# Fitting a nanobody to a helical surface of an AraC/XylS-type protein

A surface built from helices and short loops poses a mixed chemical problem: a binder must cover nonpolar side chains while leaving nearby charges and exposed backbone groups either paired or in water. The target here, an HTH araC/xylS-type domain-containing protein from an Acidobacteriota bacterium, presented such a site, with methionine, leucine, alanine and tyrosine alongside glutamate, lysine and arginine. All structures and binding outcomes described here came from prediction, with no experimental measurement.

Target sequence: MDRRIHTAISLIERQLHAELSLEEIARAVNLSPSRFCHLFKAAMGLPPAQYFKALRLSQAKKLLETSMLNIKQIMSRVGIKDKSHFSREFKRAYGLTPKQYRASYPLERAGEQAVSAAVAATANK

Starting nanobody: DVQLQESGGGLVQAGGSLRLSCAASGSIVSIFIVGWWRQAPGKEREFVARIESDGRTSLADSVKGRFTISIDSAENTLALQMNRLKPEDTAVYYCFALDWRAYWGQGTQVTVSS

Each variant was made from, and compared with, the best design so far, called the parent. Numbering runs sequentially along each chain and follows no antibody scheme.

## 1. Leu98Val

The CDR3 swap Leu98Val was computed to be unfavorable. Leucine had rested against the target's helical Tyr51 and Ala54, and the variant could not be placed reliably. The shorter valine probably failed to reach this patch.

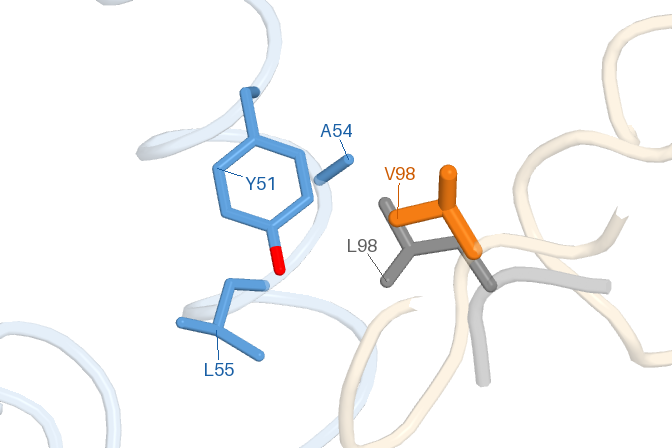
Leu98Val beside target Tyr51, Ala54 and Leu55, with the old side chain gray, the new one orange and target residues blue. Throughout, dashed lines are the polar contacts of just the one model drawn; the discussion ignores those that don't recur across predictions.

## 2. Val29Leu and Phe96Tyr

Pairing Val29Leu with Phe96Tyr gave an unfavorable prediction. Val29 had no stable contact, whereas Phe96 had lain against target Met44. A hydroxyl may be costly beside that nonpolar side chain, but the variant's binding mode was uncertain and neither swap was isolated.

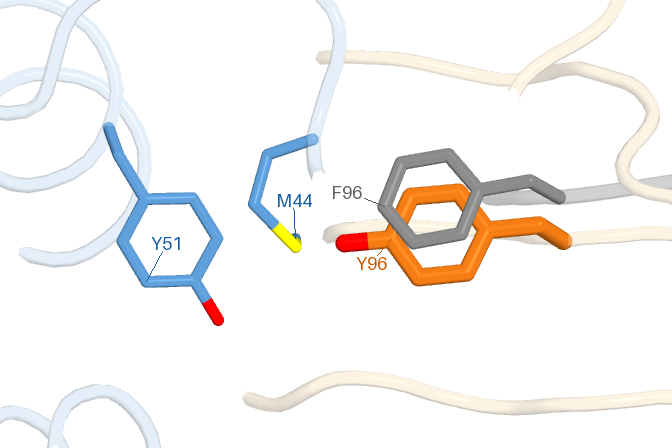
Phe96Tyr near target Met44 and Tyr51.

## 3. Ile31Leu

Ile31Leu, in CDR1, was computed to be unfavorable. Neither isomer touched the target consistently, so the contacts did not explain the result.

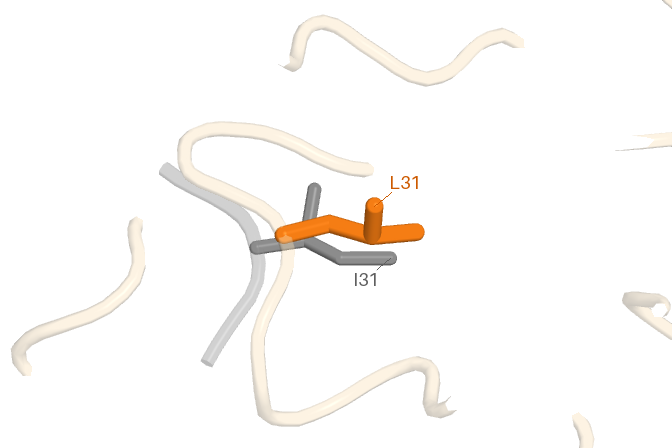
Ile31Leu, with no target residue close enough to draw.

## 4. Arg50Tyr, Ser53Asn and Phe96Leu

Together, Arg50Tyr, Ser53Asn and Phe96Leu were computed to be strongly unfavorable. In CDR2, Arg50 and Ser53 had hydrogen-bonded to the target backbone at Gly45 and Ala93, respectively, while Phe96 covered target Met44. No dependable pose emerged, perhaps because several anchors changed at once.

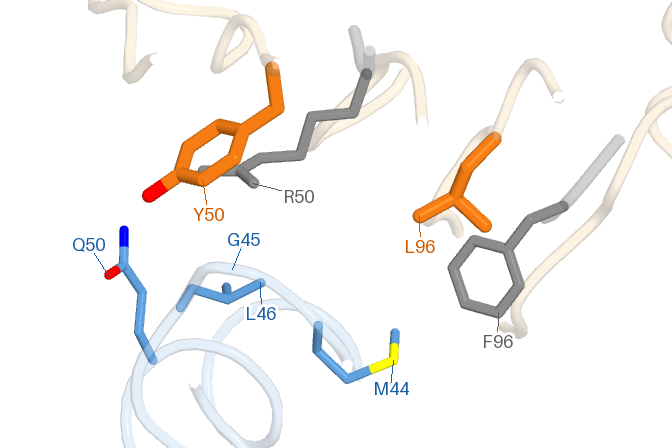
Arg50Tyr and Phe96Leu near target Met44, Gly45 and Leu46.

## 5. Leu98Gly

For Leu98Gly, the computed effect was strongly unfavorable. Glycine removed the side chain that had covered target Tyr51 and Ala54, and the complex became ill defined. Alongside the milder loss with valine, this suggested a need for nonpolar bulk here.

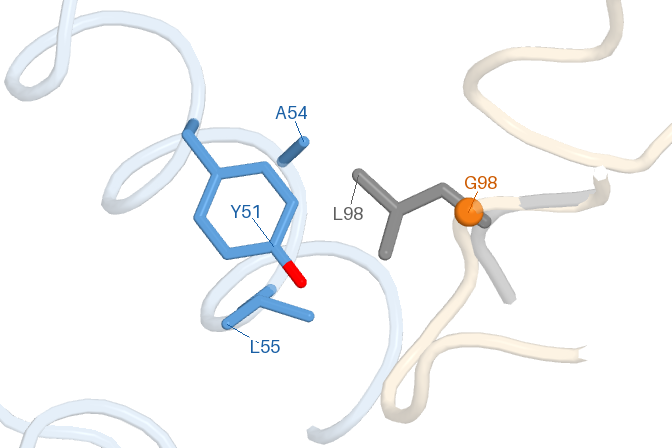
Leu98Gly beside target Tyr51, Ala54 and Leu55.

## 6. Arg101Lys and Ala102Ser

Arg101Lys with Ala102Ser was computed to be favorable, and this variant became the parent. Arginine had only grazed target Glu13 and Leu55, whereas lysine settled against Glu13. Serine kept alanine's backbone hydrogen bond to that glutamate and added another through its side chain. A small hydroxyl suits a carboxylate, although either swap could have supplied the gain.

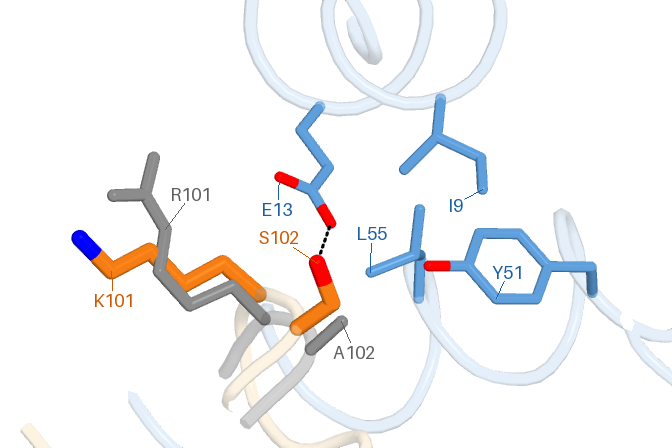
Ala102Ser and Arg101Lys near target Ile9, Glu13, Tyr51 and Leu55.

## 7. Ser102Thr

The prediction for Ser102Thr was unfavorable. Threonine lost serine's hydrogen bonds to target Glu13 and merely brushed Met44 and Tyr51. Since the hydroxyl remained, the added methyl group probably disturbed the bonding geometry.

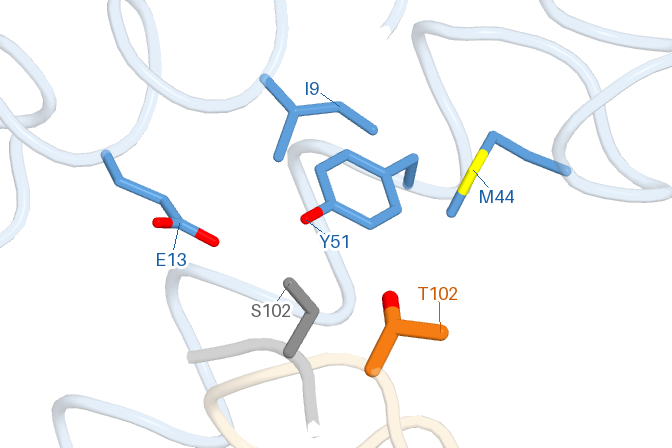
Ser102Thr among target Ile9, Glu13, Met44 and Tyr51.

## 8. Phe32Leu and Phe96Tyr

Combining Phe32Leu and Phe96Tyr was computed to be unfavorable. Phe32 had spanned target Ala54, Leu57, Ala93 and Tyr94, but leucine reached only the alanines. Tyr96 still met target Met44. Poorer filling at position 32 was a plausible cause, though the new hydroxyl may also have contributed.

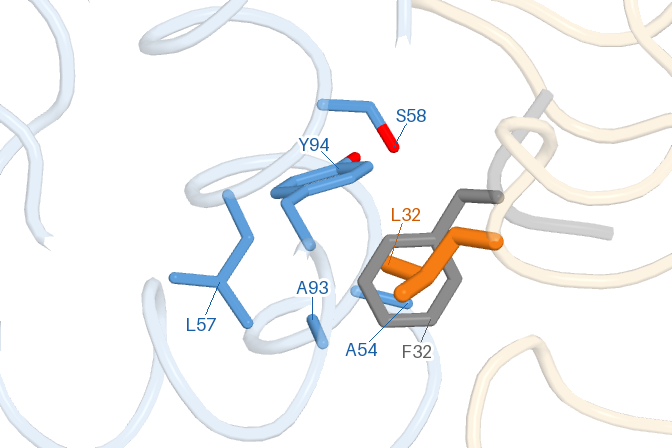
Phe32Leu among target Ala54, Leu57, Ala93 and Tyr94.

## 9. Ser30His, Phe96Lys and Asp99Ser

Ser30His, Phe96Lys and Asp99Ser jointly gave a strongly unfavorable prediction. Ser30 had made only marginal contact, but Phe96 had covered target Met44, and the Asp99 backbone had bonded to target Ser58. The variant had no trustworthy pose. Placing a charge beside methionine was one possible cost.

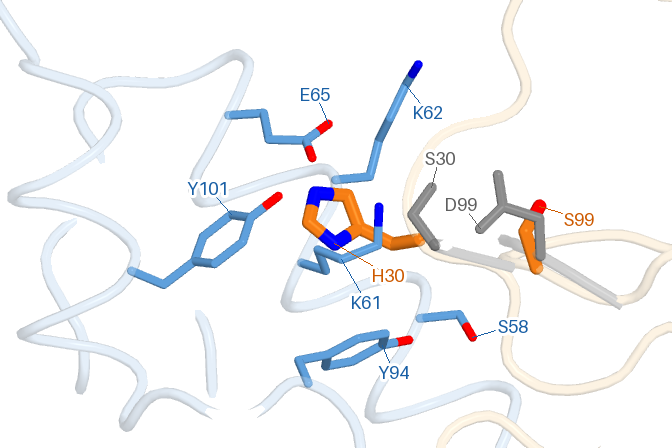
Ser30His and Asp99Ser near target Ser58, Lys61 and Tyr94, with the variant laid onto the parent's pose.

## 10. Asp54Asn, Lys101Arg and Ser102Tyr

The variant bearing Asp54Asn, Lys101Arg and Ser102Tyr was computed to be highly unfavorable. Neutral Asn54 lost a salt bridge to target Arg92, Arg101 scarcely reached target Glu13, and Tyr102 left Glu13 to pack against target Met44 and bond to its backbone. In the framework, Trp37 gained packing, but it and Glu44 lost their bonds to the target backbone at Ala43 and Met1. The added packing apparently could not repay these polar losses.

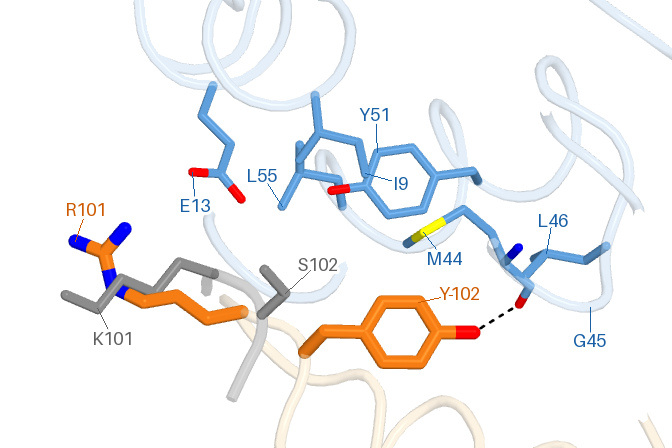
Ser102Tyr and Lys101Arg near target Glu13, Met44 and Tyr51.

## 11. Glu52Asp and Lys101Tyr

Glu52Asp plus Lys101Tyr had an unfavorable computed effect. Position 52 had no lasting contact either way, while the binder's new tyrosine lay against target Glu13 and Arg14. Binder Asp99 gained a salt bridge to target Lys62, and Trp100 reached target Leu63. Loss of the bridge from Asp54 to target Arg92 may have outweighed these additions.

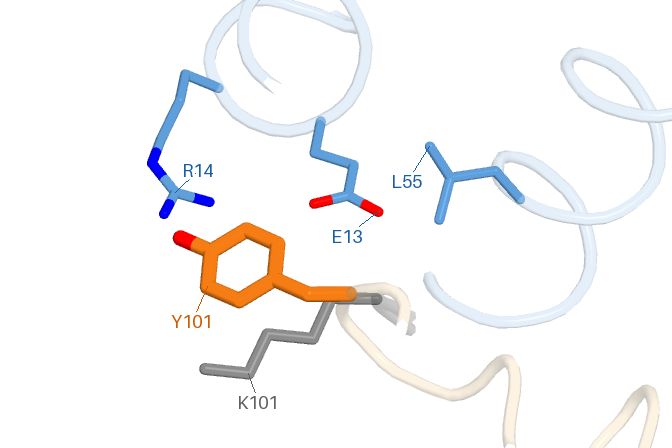
Lys101Tyr beside target Glu13, Arg14 and Leu55.

## 12. Ser53Phe

Ser53Phe was computed to be strongly unfavorable. The ring leaned on target Arg92 and Ala93 but could not replace serine's hydrogen bond to the Ala93 backbone. Binder Asp54 also lost its salt bridge, and Glu44 its bond to target Met1, suggesting that the bulk displaced the nanobody.

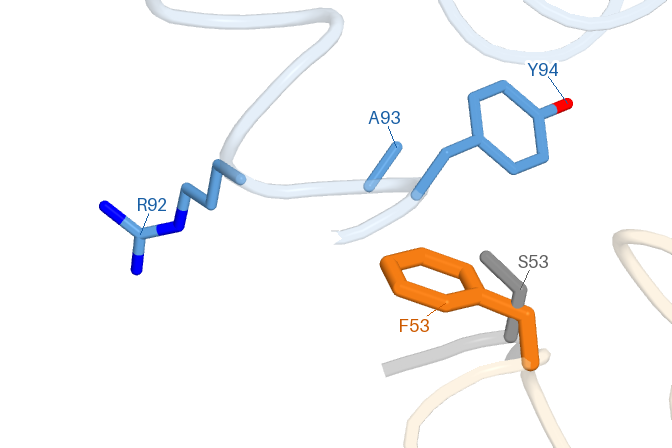
Ser53Phe beside target Arg92, Ala93 and Tyr94.

## 13. Asp99Asn

With Asp99Asn, the prediction was unfavorable. The binder backbone lost its hydrogen bonds from position 99 to target Ser58 and from Trp100 to target Gln59. Because the side chains are similar in size, aspartate's charge may have helped hold the loop against this lysine-bearing helix.

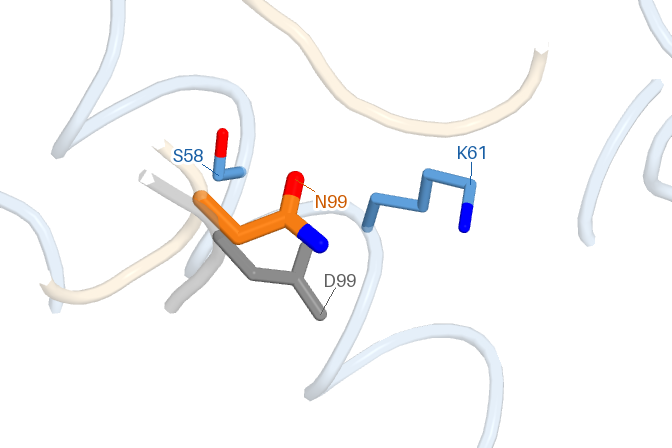
Asp99Asn near target Ser58 and Lys61.

## 14. Val29Leu, Phe32Tyr and Ile33Phe

The CDR1 swaps Val29Leu, Phe32Tyr and Ile33Phe were computed to be favorable, and all passed into the new parent. Leu29 found no stable partner, and Tyr32 retained target Ala54, Leu57 and Ala93 but not Tyr94. Phe33 pressed against target Leu46, which isoleucine had only skimmed. Binder Arg50 and Glu44 also gained packing with target Leu46 and Met1, respectively. Better coverage of these loops may have helped, but no swap was tested alone.

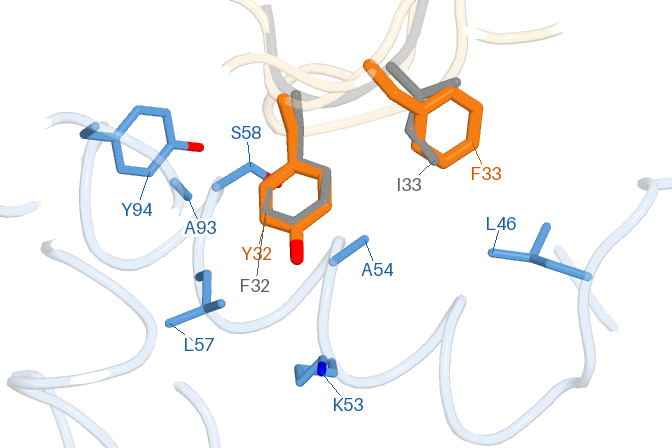
Phe32Tyr and Ile33Phe near target Leu46, Ala54, Leu57 and Ala93.

## 15. Ser30Tyr, Asp99Asn and Lys101Asn

Introducing Ser30Tyr, Asp99Asn and Lys101Asn was computed to be very unfavorable. Tyr30 packed against target Lys61 and Asn101 against target Glu13, but Asn99 again lacked the backbone bond to target Ser58. The recently gained packing by binder Glu44 and Arg50 also disappeared. Asp99Asn probably contributed, given its effect alone.

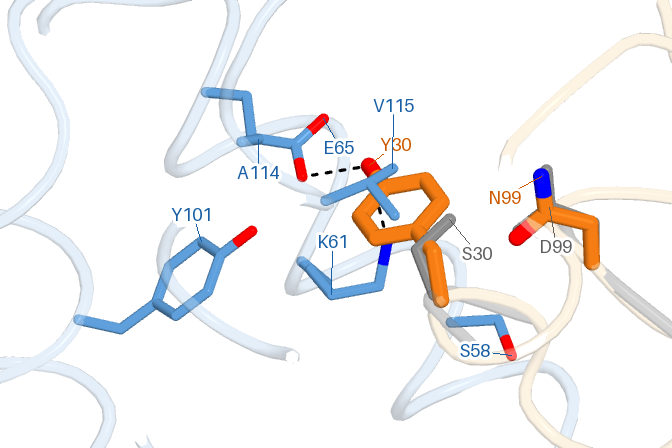
Ser30Tyr and Asp99Asn near target Ser58, Lys61 and Glu65, with the parent laid onto the new pose.

## 16. Phe33Met and Asp54Asn

Phe33Met with Asp54Asn yielded an unfavorable prediction. Binder positions 33 and 50 both lost their packing with target Leu46, and Glu44 released target Met1, although Tyr32 reached target Tyr94. Asp54 was already only loosely touching target Arg92 in this parent, so the missing ring seemed the likelier cause.

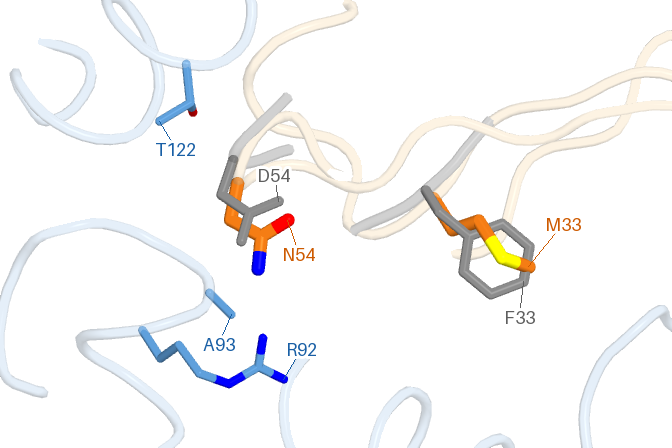
Asp54Asn and Phe33Met with target Arg92, Ala93 and Thr122, the parent being laid onto the new pose.

## 17. Trp100Gly

Trp100Gly was computed to be favorable and was carried forward. Tryptophan's packing against target Gln59 and Lys62 vanished, but the glycine backbone bonded to both Ser58 and Gln59. Binder Asp99 exchanged its bond to target Ser58 for a salt bridge to Lys61. The Ser30 backbone also bonded to that lysine, and Tyr32 met target Tyr94. A small, flexible residue probably let CDR3 sit better against the helix.

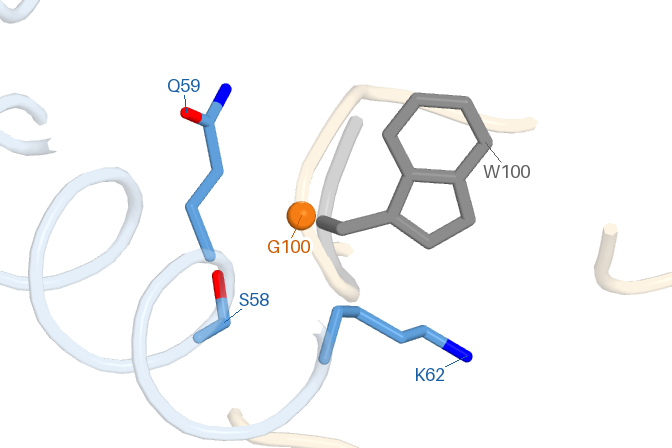
Trp100Gly beside target Ser58, Gln59 and Lys62.

## 18. Val34Ile, Asp54Asn and Asp99Tyr

As a set, Val34Ile, Asp54Asn and Asp99Tyr were computed to be unfavorable. Positions 34 and 54 made little or no contact before or after. Tyr99 kept packing against target Lys62 and hydrogen-bonded to Glu65, while binder Ser53 gained contact with target Tyr94. These gains probably fell short of replacing aspartate's salt bridges to target Lys61 and Lys62.

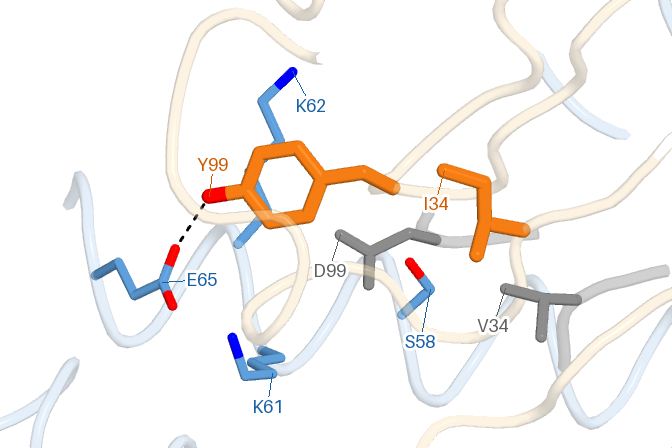
Asp99Tyr and Val34Ile, with target Ser58, Lys61, Lys62 and Glu65.

## What the predictions favored

Variant 17 was the best design overall and was computed to be far more favorable than the start. It carried Val29Leu, Phe32Tyr, Ile33Phe, Trp100Gly, Arg101Lys and Ala102Ser.

Final nanobody: DVQLQESGGGLVQAGGSLRLSCAASGSILSIYFVGWWRQAPGKEREFVARIESDGRTSLADSVKGRFTISIDSAENTLALQMNRLKPEDTAVYYCFALDGKSYWGQGTQVTVSS

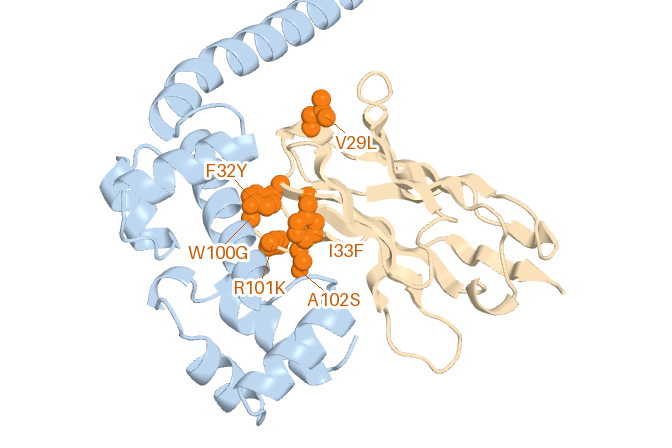
The final complex, with the target pale blue, the binder pale orange and side chains that differ from the start as orange spheres.

The predictions favored substantial side chains over the target's nonpolar patches: an aromatic ring at binder position 32 for Ala54, Leu57, Ala93 and Tyr94, phenylalanine at 33 for Leu46 and Tyr51, phenylalanine at 96 for Met44, and leucine at 98 for Tyr51, Ala54 and Leu55. Of these, only position 98 was tested alone. Framework Trp37, Glu44, Phe47 and Trp104 extended the interface but were never varied.

The favored polar contacts were closely fitted. Binder Arg50 and Ser53 bonded to the target backbone, Asp99 paired with target Lys61 and Lys62, Gly100 offered its backbone to target Ser58 and Gln59, and Lys101 and Ser102 engaged target Glu13.

The predictions argued against shortening binder position 98, neutralizing 99, branching at 102 or placing a large ring at 53. Added packing generally did not compensate for lost hydrogen bonds and salt bridges.